# A helical minibinder against a putative acetyltransferase from Sulfurospirillum

The site on this putative acetyltransferase from Sulfurospirillum posed a problem of mixed chemistry. Its loops presented hydrophobic side chains among charged ones and exposed backbone, so a partner had to cover nonpolar surface while satisfying the polar groups beside it. The 74-residue binder approached it with its second and third helices and the loop between them. All structures and outcomes here were computed, and none was measured in a laboratory.

Target sequence: MLHVKSITYERVTQQSFEKAQKFIWEQCQLHYGDKIMPERYEALQKRIAKEMSRPECCAIFIALNEKDEVVGVIALSDYDDRIEAIKGRYESKEAAEMSRCYVHEAYRRCGIGVRLFELATSFAKEKGYSMLYLHTHYFLPGGFMFWSAMGFSITLDEGGVWQTVHMERLVEQSALCYA

Starting binder: MTLDEVFDEVDGEREEPLSPEEEEEKALFRRQARDALVSEGIMEGDEPISESTQAYVRKFFRAFFAMLKEARAQ

Here is the predicted structure of the unmutated complex.
């Protein structure tokens, strides 16, 4: 029996990020399969540590069940223009990148993803970002559909072996723009 | 070796020229491989990549060229 009302949400800190990191890694292994690159765990560790050292620009939000287990996560960071396919599209002070958004399979369709997205978007607004950016892959179950439902629009659909699609949304987008 | 050096090595194993369409597919695959490594933080700029990452990308580059060759056969 699922107890949706028992879900709590918090922003992680330098002292608490490890359970978010563990959950992210478990979800990556589950969904990427043979597309996981060597050294990705070490790269994840390094990236989270860097983000935690920059709390004015970056945040990670988690959803916790009644057993204090992480069942959802979303990360937001300043855009660093590292991706050649969209190089120069955004200025780093104006765009935030959403990444590592996962909800545990047993807790899906309970509104957790929407709540995490709202927390991350509220943070982006507070810090003065005007644009949200992300990329996802069509092979990730439900990812593209979720982001489309959150009001993201495709900016570049690369396709290819990685099935990569880039999407954006205004931070201040009205809830009235969906049908 | 850098990612570009690994790709050039694998590309050099090929015996037949590619069509213009296949050259476009190759350019896309090469850029996507770079973006994947960079986006995950495994590679920054043009730095050398580890031997394990080199082995991984060689496998994928060879599989890509095999896929192109198989498509011609149809």
């Amino acid at each position: 029996m699922l107890h949706v009302k028992s879900i709590t949400y918090e922003r992680v800190t330098q002292q608490s990020f490890e359970k978010a990191q563990k959950f992210i890694w478990e979800q990556c292994q589950l969904h990427y399969g043979d597309k996981i690159m060597p050294e990705r765990y070490e790269a994840l560790q390094k990236r989270i540590a860097k983000e935690m050292s920059r709390p004015e620009c970056c945040a990670i939000f988690i959803a916790l069940n009644e057993k204090d287990e992480v069942v959802g996560v979303i990360a937001l960071s300043d855009y660093d223009d590292r991706i050649e396919a969209i190089k120069g599209r955004y200025e780093s002070k104006e765009a935030a990148e959403m990444s590592r958004c996962y909800v545990h399979e047993a807790y899906r369709r309970c509104g957790i993803g929407v709540r995490l997205f709202e927390l991350a978007t509220s943070f982006a607004k507070e810090k003065g970002y005007s644009m949200l950016y992300l990329h996802t892959h069509y092979f990730l179950p439900g990812g593209f559909m979720f982001w489309s439902a959150m009001g993201f629009s495709i900016t570049l659909d690369e396709g290819g072996v990685w099935q990569t699609v880039h999407m954006e949304r205004l931070v201040e987008q009205s809830a009235l723009c969906y049908a | 070796m850098t990612l570009d050096e690994v790709f050039d090595e694998v590309d050099g194993e090929r015996e037949e020229p590619l069509s213009p369409e296949e050259e476009e597919e190759k350019a896309l695959f090469r850029r996507q491989a770079r973006d994947a490594l960079v986006s995950e933080g495994i590679m920054e700029g043009d730095e050398p990549i580890s031997e394990s990452t080199q082995a991984y990308v060689r496998k994928f580059f060879r599989a890509f060229f095999a896929m192109l060759k198989e498509a011609r056969a149809q």

Each candidate was made from, and compared with, the best design up to that point, called the parent. Residues belong to the binder unless marked as the target's.

1. Consider E40T/S52E, which left predicted binding about the same. On helix 2, T40 still lay against target R40 but gave up the glutamate's salt bridge. On helix 3, E52 touched target P38 as the serine had. The salt bridge therefore seemed dispensable, at least in this pairing. The parent was retained.

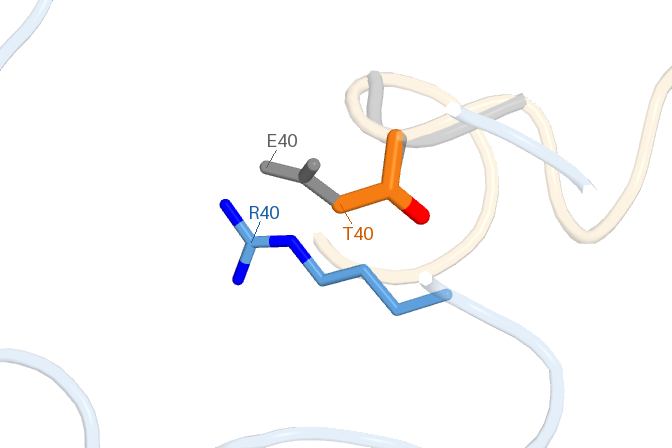
E40T beside target R40, with the old side chain in gray, the new one in orange and target residues in blue. Only one of the repeated predictions is pictured each time, with dashes for its possible hydrogen bonds; a bond that most other predictions lack is treated as absent in the text.

2. The thing to know about A36S is that it left the modelled interaction essentially alone. The alanine, on helix 2, had rested on target W162, whereas the serine only grazed that ring and target M37. This small contact apparently counted for little, and the swap was not kept.

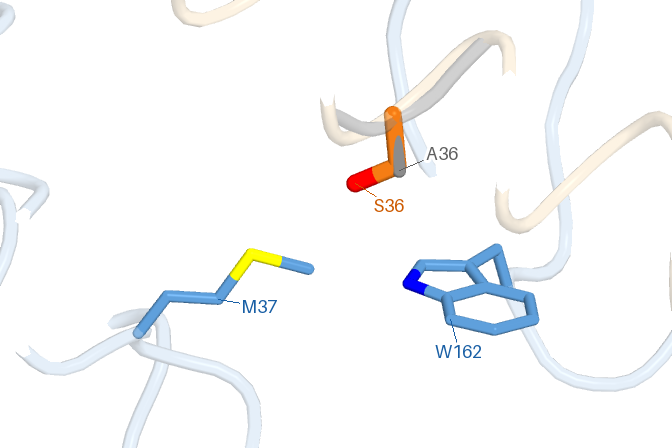
A36S with target M37 and W162.

3. With V38E/Y56M, the binder was predicted to bind far less strongly. V38 had leaned on target R82, while Y56 had covered target I36, M37 and P38 and hydrogen-bonded to the backbone of target K35. Methionine offered neither ring nor hydroxyl, a plausible cost, but no reliable pose emerged and the swaps could not be separated.

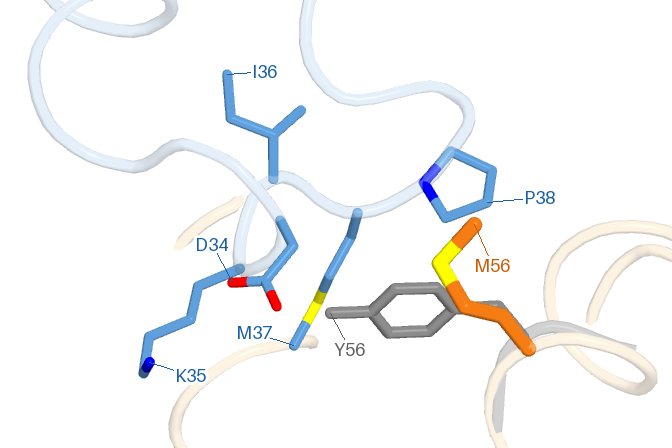
Y56M laid onto the parent's pose, near target D34 to P38.

4. Consider Q32S/S39E, which worsened predicted binding. Q32 had lain on target W162 and hydrogen-bonded to the backbone of target G159, and S39 had fitted against target R82 and I83. Serine may have been too short for the first role, or glutamate too large for the second, though the candidate's placement was uncertain.

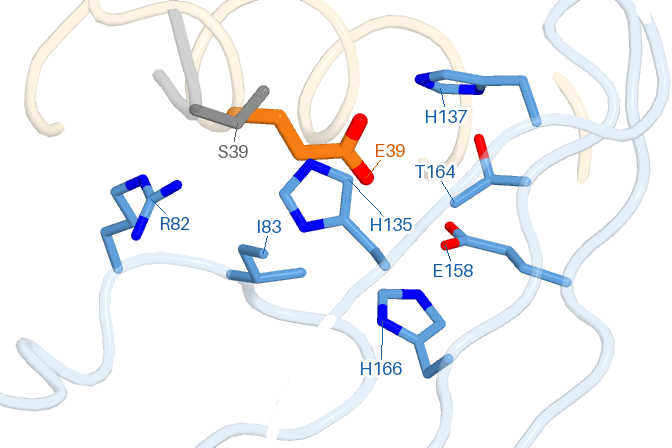
S39E among target R82, I83, H135 and E158.

5. The thing to know about D35E/S50D is that it greatly weakened the modelled interaction. D35 had hydrogen-bonded to the backbone of target E84 and A85, and S50, in the loop, to the side chain of target E39. No dependable pose was found. An extra methylene may have misplaced the first carboxylate, and D50 may have repelled the target's glutamate.

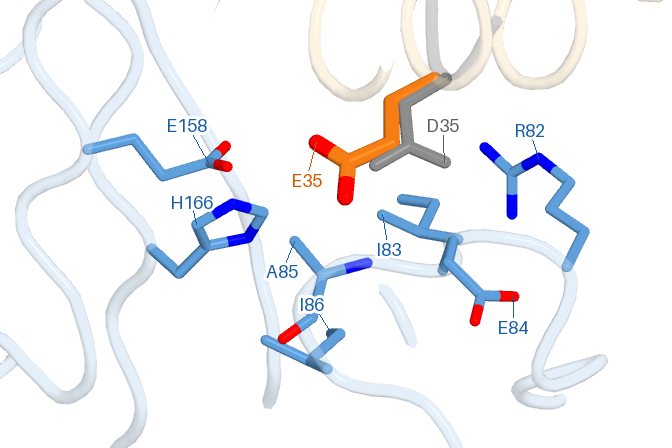
D35E laid onto the parent's pose, near target I83, E84, A85 and E158.

6. Edited by Q32L/E40D, the binder was expected to bind much more weakly. Leucine could not reproduce the glutamine's hydrogen bond to target G159, and aspartate shortened the reach toward target R40. Since candidate 1 had tolerated losing that salt bridge, suspicion fell on position 32, but the complex was too uncertain to confirm it.

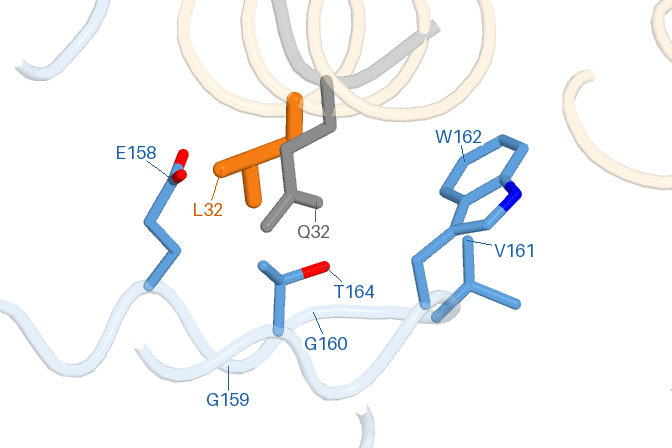
Q32L beside target G159, V161 and W162.

7. Consider F29Y/G41I, which sharply worsened predicted binding. F29, on helix 2, had rested on target V161 and W162, while G41 only brushed target A43. The added hydroxyl may have fitted poorly, or the loop may have needed glycine's backbone freedom. Without a trustworthy pose, neither idea could be checked.

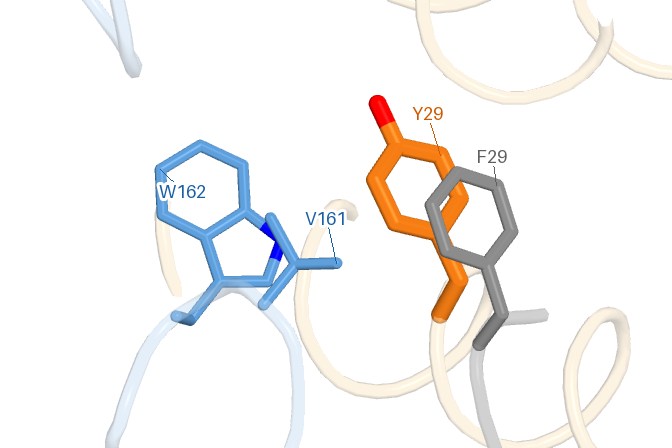
F29Y with target V161 and W162.

8. The thing to know about Y56W is that it strengthened the modelled interaction. The tryptophan kept the contacts with target M37 and P38, hydrogen-bonded to the backbone of target I36 in place of K35, and reached target W162. S39 also gained a hydrogen bond to target R82. The larger ring probably helped by bridging two target loops. This candidate became the parent.

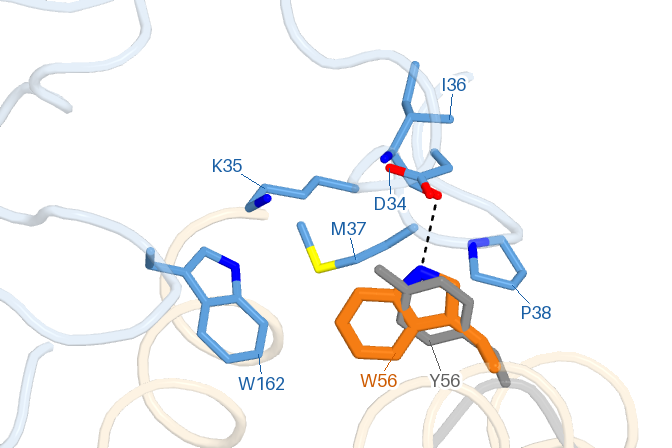
Y56W with target D34 to P38 and W162.

9. With L28W/E40D, the binder was predicted to bind far less strongly, and it could not be placed reliably. L28 had only skimmed target E158 and G160, where a tryptophan may have lacked room. E40 had touched target M37 and paired with target R40. Aspartate there had now featured in two large losses, though never alone.

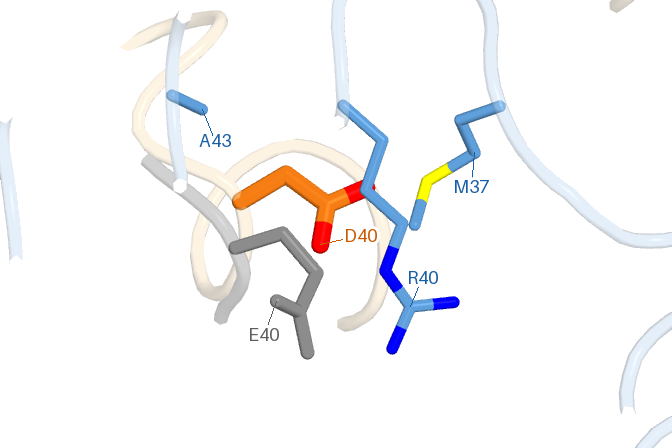
E40D laid onto the parent's pose, near target M37, R40 and A43.

10. Consider F29H/I42V, which improved predicted binding. H29 kept the contact with target V161 but let go of W162. In the loop, V42 kept target M37 but released E39 and R40, while W56 gained a contact with target K35. These mostly reduced contacts did not explain the gain. Both swaps were carried forward.

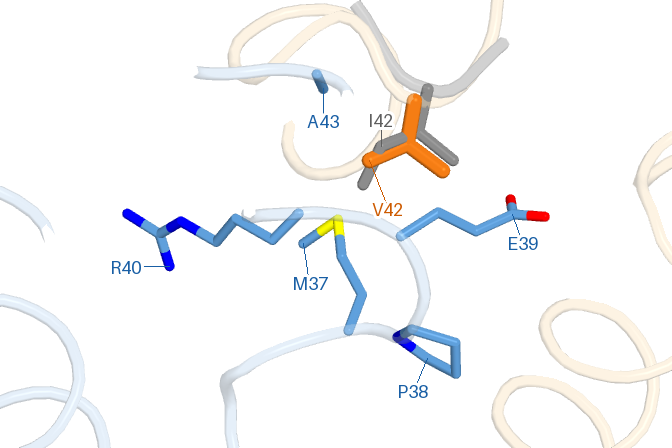
I42V beside target M37, E39 and R40.

11. The thing to know about E40K/V42E is that it severely weakened the modelled interaction, leaving no credible pose. Lysine put a positive charge where the glutamate had paired with target R40. The new glutamate replaced a nonpolar contact with target M37 and brought an acid near target E39. Either mismatch could have been responsible.

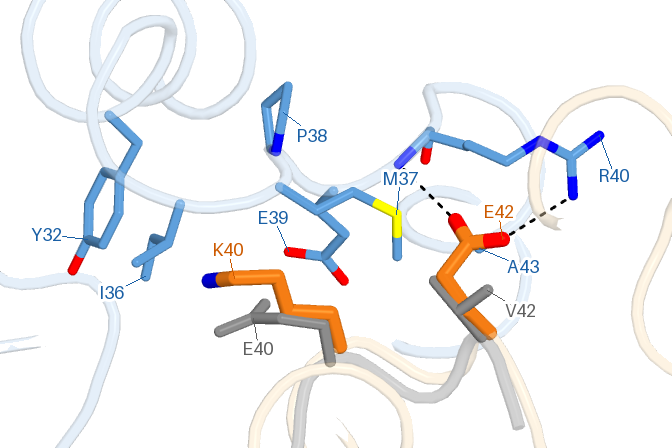
E40K/V42E near target M37, E39 and R40.

12. Edited by A33M/A36E, the binder was expected to bind more strongly. M33, like the alanine before it, made only glancing contact with target W162. E36 stayed against that ring and added a hydrogen bond to target H137. Its reach was the likelier explanation, although neither swap was tested alone. Both entered the parent.

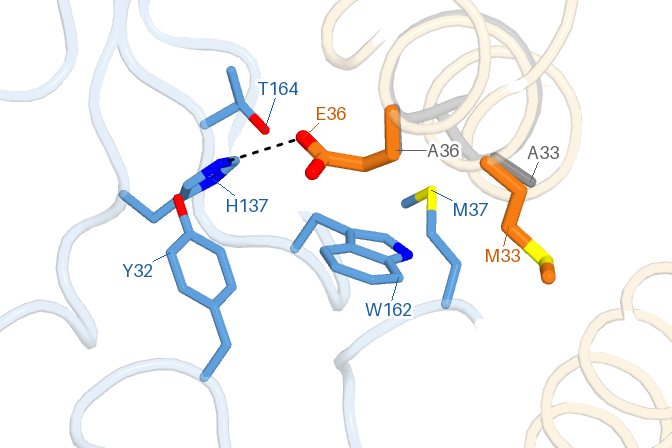
A33M/A36E with target M37, H137 and W162.

13. Consider K26Y/F60Q, which improved predicted binding. Position 26 had no lasting target contact before or after. On helix 3, F60 had lain against target K35, whereas Q60 hydrogen-bonded to the backbone of target D34, and F64 now met target V161. An amide may have suited this exposed backbone better than a ring, but the credit belonged to the pair, and both were kept.

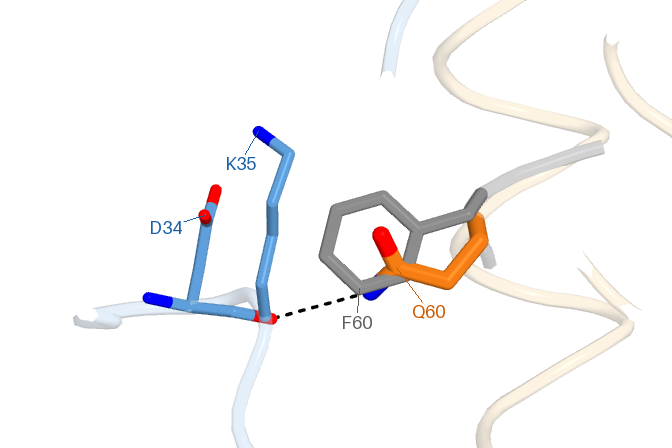
F60Q with target D34 and K35.

14. The thing to know about Q32A/L37I is that it greatly weakened the modelled interaction. A32 still touched target W162 but lost the hydrogen bonds to the backbone of target G159 and W162. I37 met target M37 as the leucine had, and S39 lost a hydrogen bond to target R82. The missing amide was the likelier cause, consistent with the serine and leucine candidates.

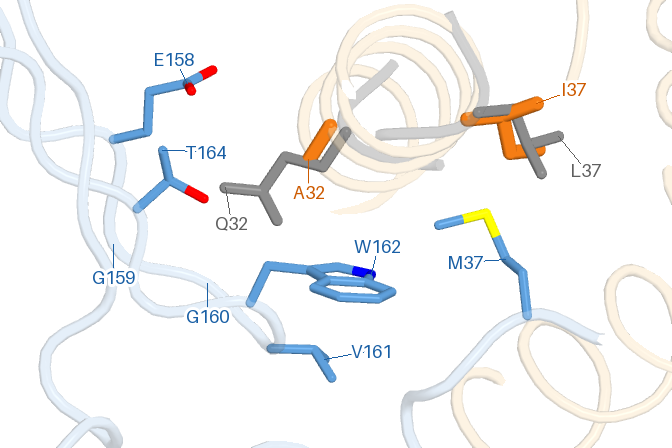
Q32A/L37I with target M37, G159 and W162.

15. With D35F, the binder was predicted to bind less strongly. The ring settled against target I83, H135 and H166, but the hydrogen bonds to the backbone of target E84 and A85 vanished, as did the salt bridge from R31 to target E158. The aspartate's polar contacts were apparently worth more than the new packing, despite its closeness to the like charge of target E158.

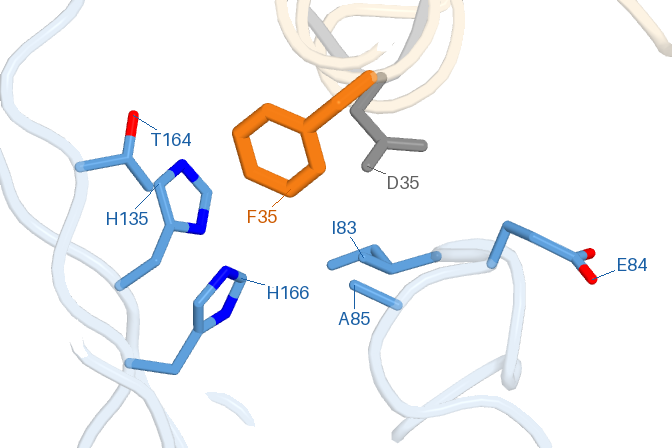
D35F among target I83, E84, A85, H135 and H166.

16. Consider V42I/A63E, which left predicted binding about where it was. Isoleucine touched target M37 and E39, just as valine did in this parent, and position 63 stayed clear of the target. Either branched side chain seemed adequate at 42. The parent stood.

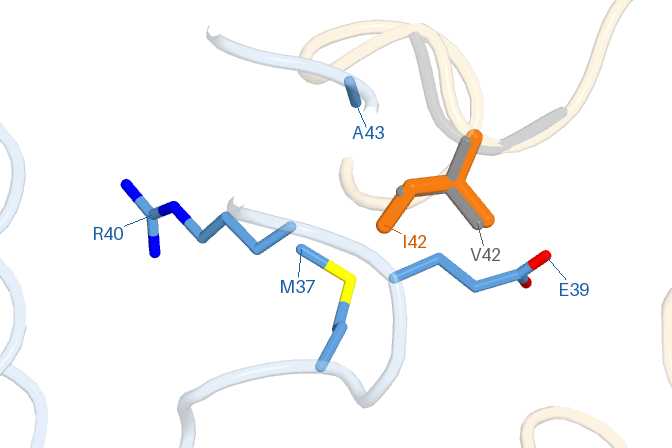
V42I beside target M37 and E39.

17. The thing to know about L37E/S52K is that it greatly weakened the modelled interaction. L37 had met target M37 and S52 had met target P38, but the candidate had no well-defined pose. Position 52 had accepted a long, charged residue in candidate 1, so a carboxylate against the methionine seemed the likelier cost, although lysine was not cleared.

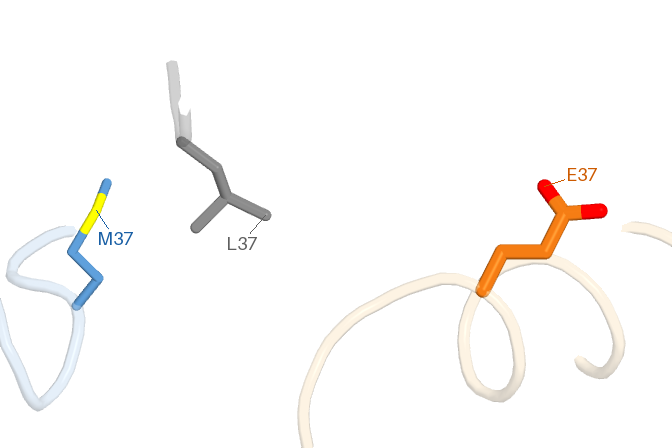
L37E laid onto the parent's pose, beside target M37.

The best design was candidate 13, carrying K26Y/F29H/A33M/A36E/I42V/Y56W/F60Q. It was predicted to bind far better than the start, with a confidently modelled interface.

Final binder: MTLDEVFDEVDGEREEPLSPEEEEEYALHRRQMRDELVSEGVMEGDEPISESTQAWVRKQFRAFFAMLKEARAQ

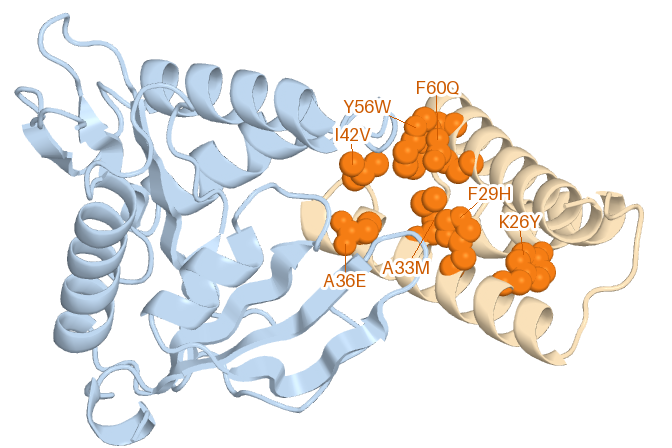
The final complex, with the target in pale blue, the binder in pale orange and side chains that differ from the start as orange spheres.

The predictions favored a binder that combined nonpolar cover with hydrogen bonds to the backbone of the target's loops. The clearest preferences, each from a single swap, were tryptophan at 56, spanning target M37, P38 and W162, and aspartate at 35, holding the backbone of target E84 and A85. Paired swaps supported glutamine at 32 for the backbone of target G159 and W162, glutamine at 60 for that of target D34, and nonpolar residues at 37 and 42 against target M37. They also favored glutamate at 36, beside target W162, though its hydrogen bond to target H137 was not evident in the final model. The favored designs kept serine at 39 beside target R82 and hydroxyls at 50 and 53 facing target E39.

The predictions argued against trading the polar anchors at 32 and 35 for hydrophobic contact. More tentatively, they argued against acids at 37, 42 or 50, lysine or aspartate at 40, and a bulky replacement for G41.